# Shaping a minibinder for an F420 reductase

The target is an NADPH-dependent F420 reductase from Actinomycetes, possibly a single domain of the protein. Its binding site spans a short strand, several helices and the loops around them, mixing hydrophobic and charged side chains.

Target sequence: MPVAPLAGKTVIDTCNYGSERDGHIPELDSKTLTSSELLQRYVPDALPVKAFHTIFFKHLLSLARPTGAADRPYLPIAGNSASAKAAVSEFIQSIGYGLVDGGPLADSWRQEPGTPVWGTPYGPFSDEEGRPVGEDAIRAALATATR

The starting minibinder, 94 residues long: GNNGREVKFNIESEGFKRAYVLTGSPGYLFDAILILLQLLILAELYGVKYKTEYFNLTEEEKKEFDETVKEFLKSDNDKETLKKYARKLIKIIQ

Predicted structure:
Amino acid sequence: MPVAPLAGKTVIDTCNYGSERDGHIPELDSKTLTSSELLQRYVPDALPVKAFHTIFFKHLLSLARPTGAADRPYLPIAGNSASAKAAVSEFIQSIGYGLVDGGPLADSWRQEPGTPVWGTPYGPFSDEEGRPVGEDAIRAALATATR
Amino acid sequence: GNNGREVKFNIESEGFKRAYVLTGSPGYLFDAILILLQLLILAELYGVKYKTEYFNLTEEEKKEFDETVKEFLKSDNDKETLKKYARKLIKIIQ
Repeated sequence: MPVAPLAGKTVIDTCNYGSERDGHIPELDSKTLTSSELLQRYVPDALPVKAFHTIFFKHLLSLARPTGAADRPYLPIAGNSASAKAAVSEFIQSIGYGLVDGGPLADSWRQEPGTPVWGTPYGPFSDEEGRPVGEDAIRAALATATR
Repeated sequence: GNNGREVKFNIESEGFKRAYVLTGSPGYLFDAILILLQLLILAELYGVKYKTEYFNLTEEEKKEFDETVKEFLKSDNDKETLKKYARKLIKIIQ
């Protein structure tokens, strides 16, 4: 079956894997693959960019800030295509956010559930307003992730 | 300030189907749809031009999805309304 409709297209991967909710996927549980690498296998000619996966959906709306705001929030991304990441980065910046490029999809385990960057920096989900998170904090959270 | 460039949202039903097949849980799909709806609100608020492109949807499904999104964008942006429209959209793509 051809997968040509997605060939060359940027695909934003917003999804998160959790074995308790999602069942066990051996390659993800053994950490042989990241969840975005598994997506790439399903769409081999597409250009996935992992984005918008670390932020609660209410915080995504409430925290957006105009360009130049002192408290502009940042989001991590990951992807194997420089041009696809550039396109997603342009979009992120157009809707009130900065970004930190977290490298290829193989390194995106640093942004998966349970890592320091995932969810927690923006505040608890019970606080629907959330807390904006700057570039240095996102970079530090990515750097301190362990597997 | 997108200078008229069109941002394309690729609604990739294959990724949604994969998540459902692997997990047996529509919750994964529900979370993804909630993010999509918030991105559409932000695009509207910031004047970002966009269009949605659909993969593996019939023309009828695409039309119904587009109409539902248009209804959502004109509605109140509260928690129950978001959940309501997310459920409607999931029903279209399943």

Each candidate is made from the best design so far, the incumbent, and compared with it. All structures and outcomes here are computed predictions, and none has been tested at the bench.

## 1. N77E

Problem: Binder N77 sits in a loop and only grazes target L61. What happens when this amide becomes a longer, negatively charged glutamate?

Solution: The mutation is predicted to be beneficial, and this candidate becomes the incumbent. E77 itself makes no steady target contact. Elsewhere, binder F55 gains target P2 and binder K79 gains target K58, while binder I35 loses target T14. The benefit may therefore be indirect.

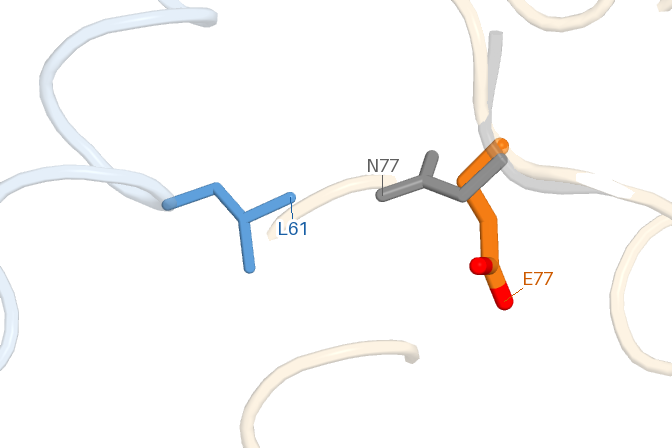
N77E beside target L61, with the old side chain in gray, the new one in orange and the target residue in blue. Only one of the repeated predictions is pictured each time, with dashes for its possible hydrogen bonds; the discussion ignores those that don't recur across predictions.

## 2. E6Q, I11R and D31L

Problem: On the binder's first strand, E6 brushes target M1 and I11 has no steady partner. On its first helix, D31 forms a salt bridge with target R21. How do glutamine, arginine and leucine, respectively, fare?

Solution: Together they are predicted to be strongly deleterious, and the binder can no longer be placed with confidence. Leucine cannot supply the charge that pairs with target R21, a plausible cause, but the other mutations may share the blame.

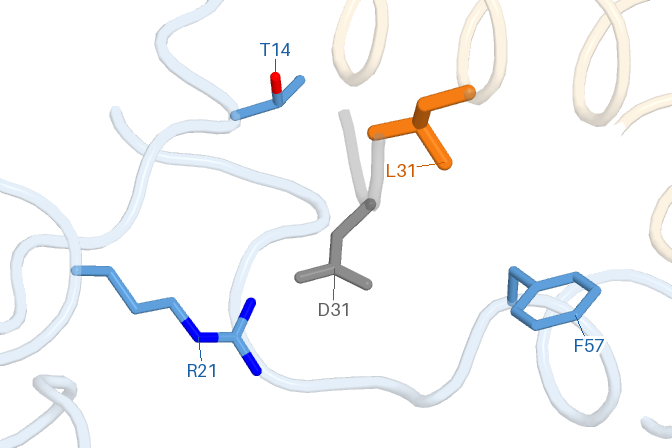
D31L with target T14, R21 and F57, the candidate overlaid on the earlier pose.

## 3. G15K

Problem: Binder G15 lies in the loop between the first two strands, just within reach of target E90. What does a lysine do here?

Solution: The prediction is strongly deleterious, with no reliable binding arrangement. Although lysine could in principle pair with the target's glutamate, glycine allows backbone angles that other residues resist, and this turn may need them.

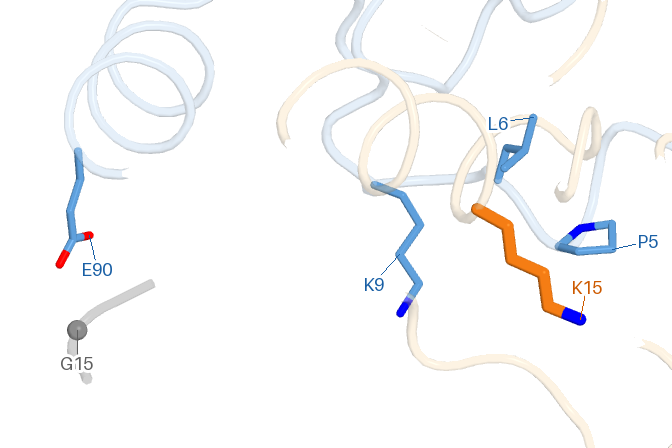
G15K superimposed on the earlier pose, with target P5, L6, K9 and E90.

## 4. A43G

Problem: A43, in the binder's first helix, makes only glancing contact with target I95. What follows from removing its methyl group?

Solution: Glycine is predicted to be highly deleterious, leaving the complex uncertain. So faint a contact hardly explains this. Glycine tends to destabilize helices, so the damage may lie in the binder's own fold.

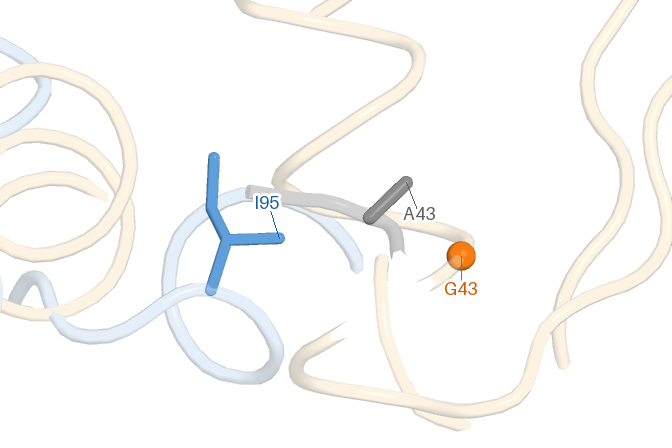
A43G and target I95, with the candidate laid onto the earlier pose.

## 5. Y46F

Problem: Further along that helix, binder Y46 rests against target A64, I95 and G96. How does the ring perform without its hydroxyl?

Solution: Phenylalanine is predicted to be deleterious, so tyrosine stays. F46 keeps those neighbors and adds target R65, and binder I35 regains target T14. However, binder K79 loses both its contact with target K58 and its salt bridge to target E128. Those losses may outweigh the gains, though their link to the hydroxyl is unclear.

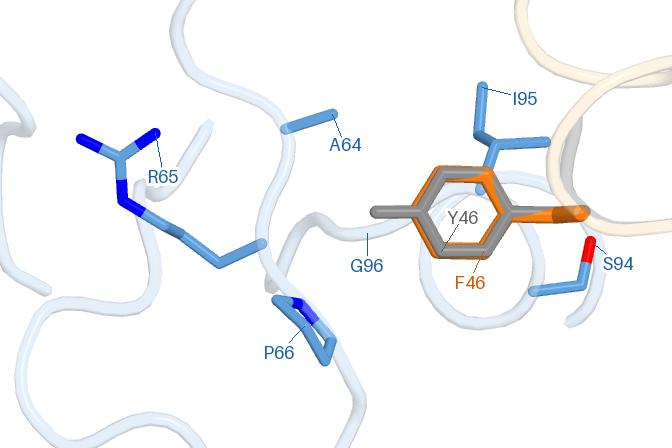
Y46F among target A64, R65, P66, S94, I95 and G96.

## 6. I35T

Problem: Binder I35, in the first helix, nestles against target F57 and L60. What is the effect of threonine, also branched but smaller and polar?

Solution: This candidate is predicted to be strongly deleterious and yields no dependable pose. Threonine probably fills the space less well while pressing a hydroxyl against greasy side chains that cannot hydrogen-bond to it.

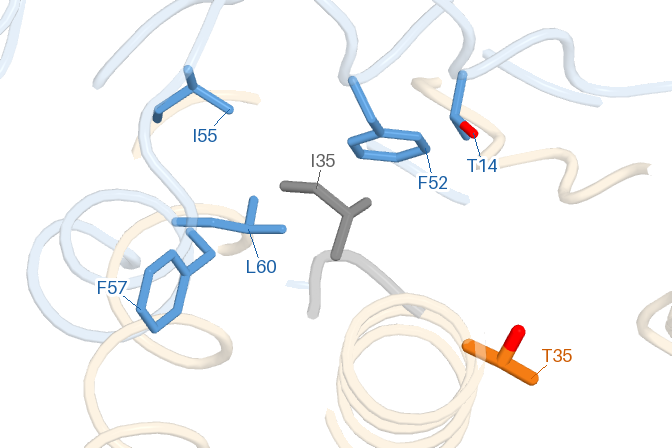
I35T overlaid on the earlier pose, with target T14, F52, I55, F57 and L60.

## 7. Q38L

Problem: One turn on, binder Q38 hydrogen-bonds to the backbone of target F57 and lies against target F57, L60 and L61. How does leucine suit this setting?

Solution: A large deleterious effect is predicted, and the binder's placement becomes doubtful. Leucine matches the hydrophobic neighbors but cannot make the hydrogen bond. Glutamine's polar tip, or its longer, slimmer shape, may be what fits here.

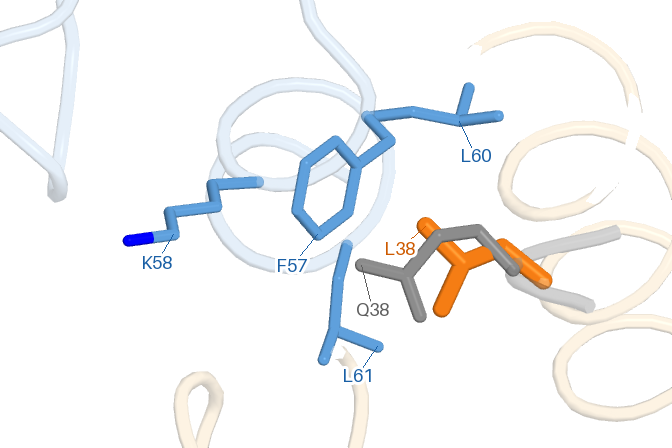
Q38L with target F57, K58, L60 and L61.

## 8. Y46E

Problem: Binder Y46 still covers target A64, I95 and G96. What if glutamate takes its place?

Solution: The swap is predicted to be severely deleterious, with no trustworthy complex. A charged group is probably a poor substitute for a ring on this nonpolar patch. Since phenylalanine also falls short, though by less, both ring and hydroxyl seem to count.

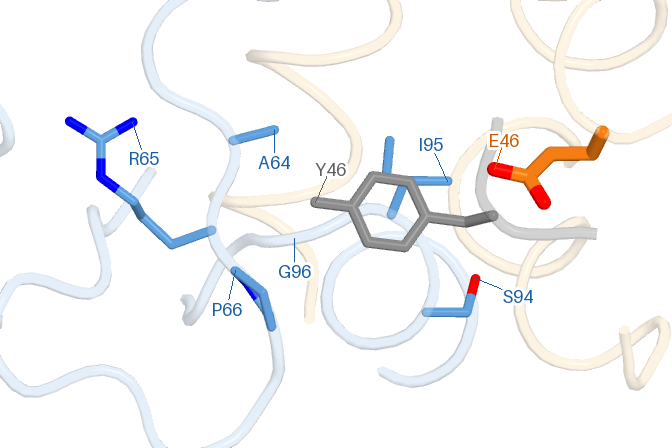
Y46E laid onto the earlier pose, with target A64, R65, P66, S94, I95 and G96.

## 9. E6M, I11F and L82V

Problem: Binder E6 skims target M1, binder I11 has no lasting contact, and L82, in the binder's third helix, leans on target F57. What comes of methionine, phenylalanine and valine in their places?

Solution: The trio is predicted to be strongly beneficial and joins N77E in the new incumbent. Binder M6 meets target P2 and P5, binder F11 reaches target F91, and binder V82 retains target F57.

The pose also shifts. Binder K79 and K83 settle against target F57, and binder E77 gains a backbone hydrogen bond to target K58, while binder Y20 and F55 lose target L6 and P2, respectively. Broader hydrophobic coverage is a likely explanation, but no single mutation can take the credit.

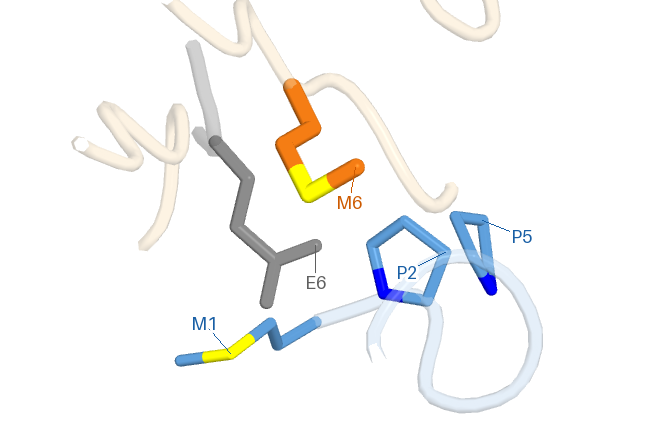
E6M with target M1, P2 and P5, the old binder overlaid on the new pose.

## 10. R18V

Problem: R18, on the binder's second strand, touches target A87 and F91, hydrogen-bonds to the backbone of that alanine and forms a salt bridge with target E90. How does a small, nonpolar valine compare?

Solution: Valine is predicted to be beneficial and is carried forward. It gives up both polar interactions and tucks among target T10, I12, A87, V88 and F91. This largely hydrophobic patch probably suits a compact side chain, and valine's preference for strands may help too.

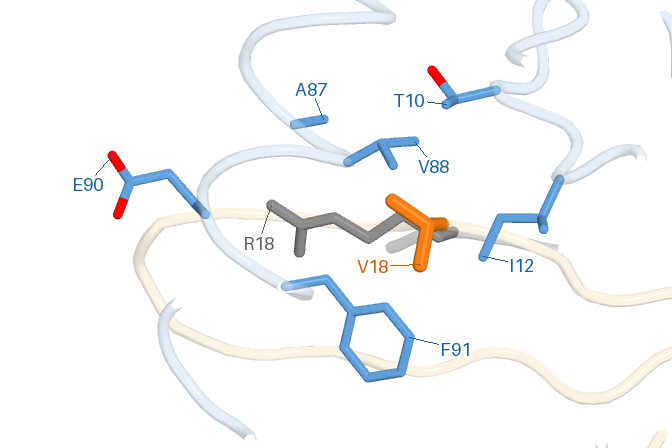
R18V with target T10, I12, A87, V88, E90 and F91.

## 11. G4Y, K17G and L42Q

Problem: Binder G4, in a loop, grazes target M1 and P2, and binder K17, on the second strand, grazes target T10 and A87. Binder L42, in the first helix, sits among target L60, L61, A64 and I95. What do tyrosine, glycine and glutamine bring?

Solution: The set is predicted to be strongly deleterious. Binder Y4 finds no steady partner, and binder G17 only brushes target T10. Binder Q42 keeps target L61 and I95 and hydrogen-bonds to the backbone of target L60. Other contacts rearrange: for example, binder S25 gains a hydrogen bond to target D22, while binder I41 loses target L61. An amide in a hydrophobic patch and a glycine in a strand are both plausible liabilities, but cannot be separated here.

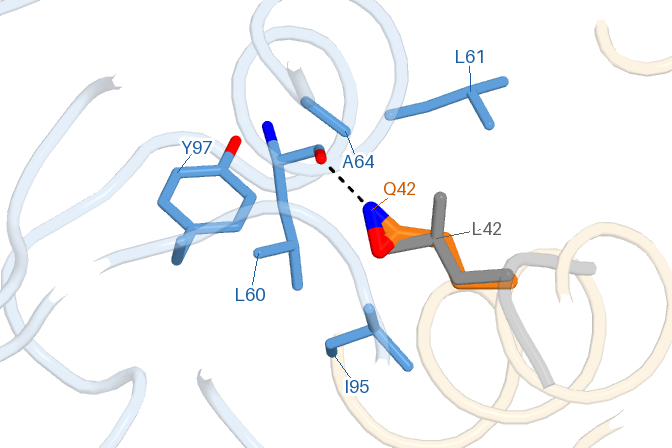
L42Q with target L60, L61, A64, I95 and Y97.

## 12. V18M, L42W and V48S

Problem: Binder V18 fills the patch around target I12 and F91, binder L42 fills the one around target L60 and I95, and binder V48 meets target F91 from a loop. What happens when the first two grow and the third becomes serine?

Solution: The predicted effect is strongly deleterious. The binder adopts a different pose in which none of the new residues holds a steady target contact. Crowding by methionine or tryptophan, or lost packing at serine, could each contribute.

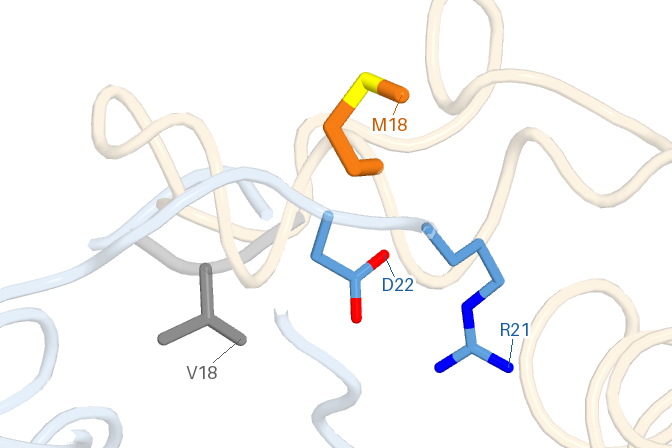
V18M with target R21 and D22, the old binder laid onto the new pose.

## 13. Y28F

Problem: Binder Y28, early in the first helix, lies against target C15. Does its hydroxyl matter?

Solution: Removing it is predicted to be neutral, and the incumbent stands. F28 keeps target C15 and adds target D22, suggesting that the ring is sufficient here.

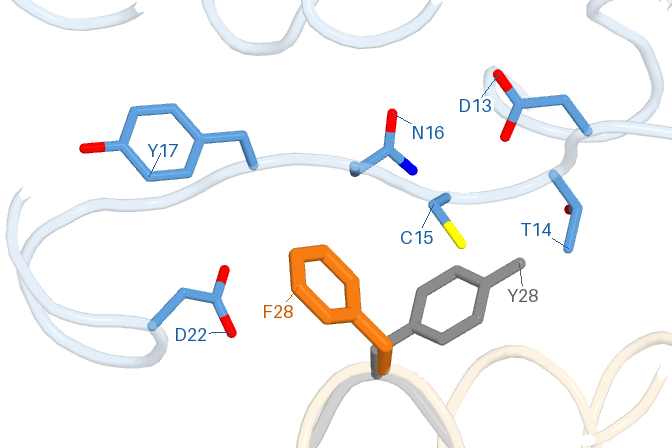
Y28F with target D13, T14, C15, N16, Y17 and D22.

## 14. L34Y

Problem: L34, in the binder's first helix, presses on target F57. How does an aromatic replacement fare?

Solution: Tyrosine is predicted to be neutral and is not kept. Y34 still meets target F57, while binder K83 loses it. This position seems able to accept either side chain.

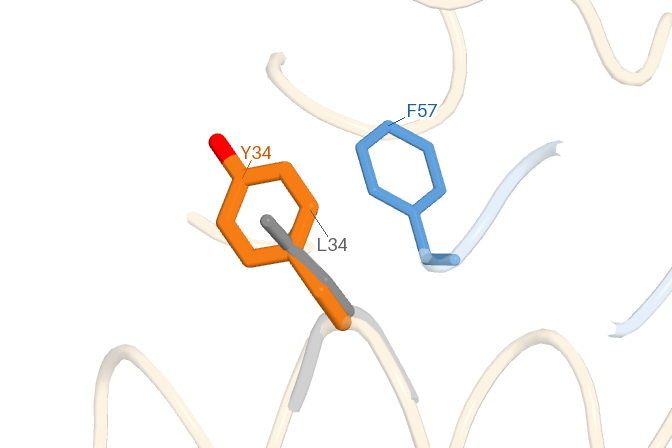
L34Y beside target F57.

## 15. F16Y

Problem: Binder F16, on the second strand, spreads across target A87, E90, F91 and S94. What does adding a hydroxyl change?

Solution: The prediction is neutral, so phenylalanine remains. Y16 keeps only target A87 and E90, but binder S13 gains a hydrogen bond to target S94 and binder A19 meets target V11. Gains and losses may roughly cancel.

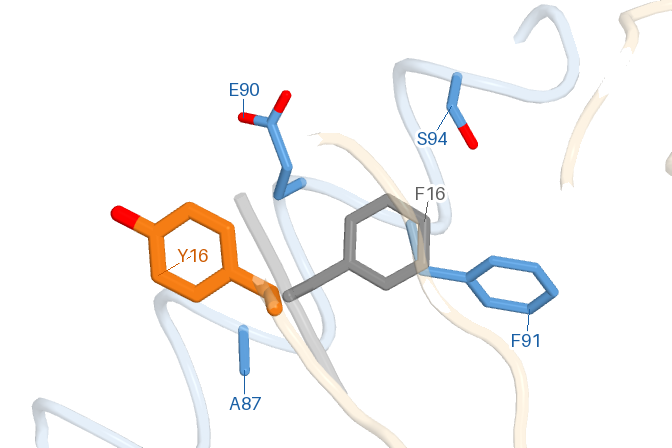
F16Y with target A87, E90, F91 and S94.

## 16. E77Y

Problem: In its loop, binder E77 now touches target L61 and makes a backbone hydrogen bond to target K58. What does tyrosine do there?

Solution: This mutation is predicted to be neutral, leaving the incumbent in place. Y77 loses target L61 but keeps the backbone hydrogen bond, which suggests that a negative charge is not essential in this pose.

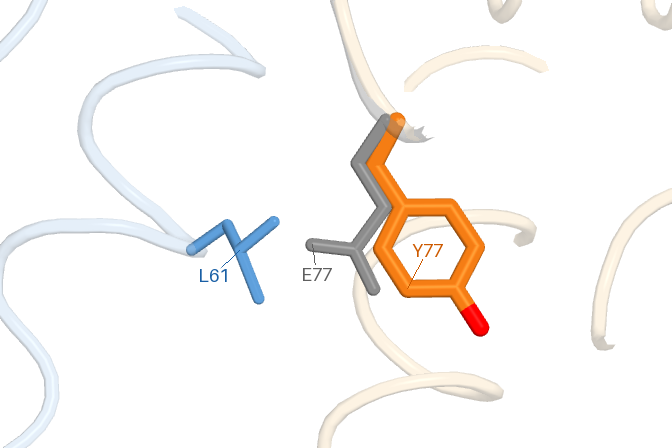
E77Y beside target L61.

## The best design

The overall best is candidate 10, carrying E6M, I11F, R18V, N77E and L82V. It is predicted to be far better than the start, with a confidently modelled interface.

Its sequence: GNNGRMVKFNFESEGFKVAYVLTGSPGYLFDAILILLQLLILAELYGVKYKTEYFNLTEEEKKEFDETVKEFLKSDEDKETVKKYARKLIKIIQ

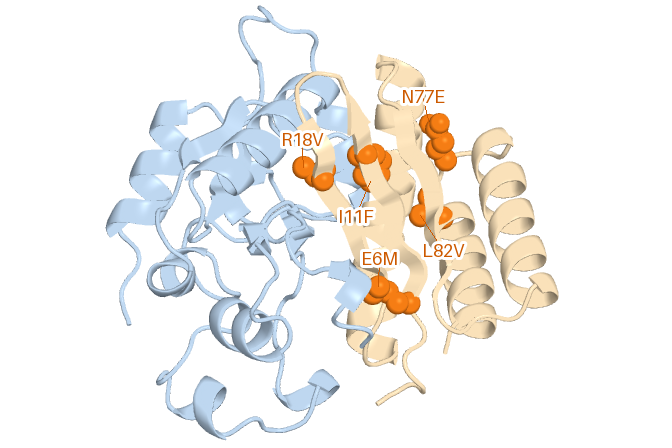
The whole final complex, with the target in pale blue, the binder in pale orange and side chains that differ from the start as orange spheres.

## What this target wants from a binder

The predictions favor hydrophobic coverage of two neighboring surfaces. The binder's first helix lays I35, L39 and L42 across target F52, F57, L60, L61 and I95. Binder F11, F16, V18 and V48 gather around target F91, with valine preferred over arginine at position 18. Alongside, binder A19 pairs its backbone with target T10 and I12, and binder M6 covers target P2, P5 and L6.

Charge appears useful where it has a partner, as in binder D31 with target R21 and binder K79 with target E128. On the binder, the predictions also favor glutamine over leucine at 38, although its hydrogen bond is absent from the final model, and tyrosine at 46. Positions 16, 28, 34 and 77 each tolerate the aromatic alternative tried.

They argue against polar replacements for the helix's packing residues, glycine at binder position 43 and lysine in place of binder G15. Extra bulk at binder positions 18 and 42 also looks risky, though that evidence comes only from combined mutations.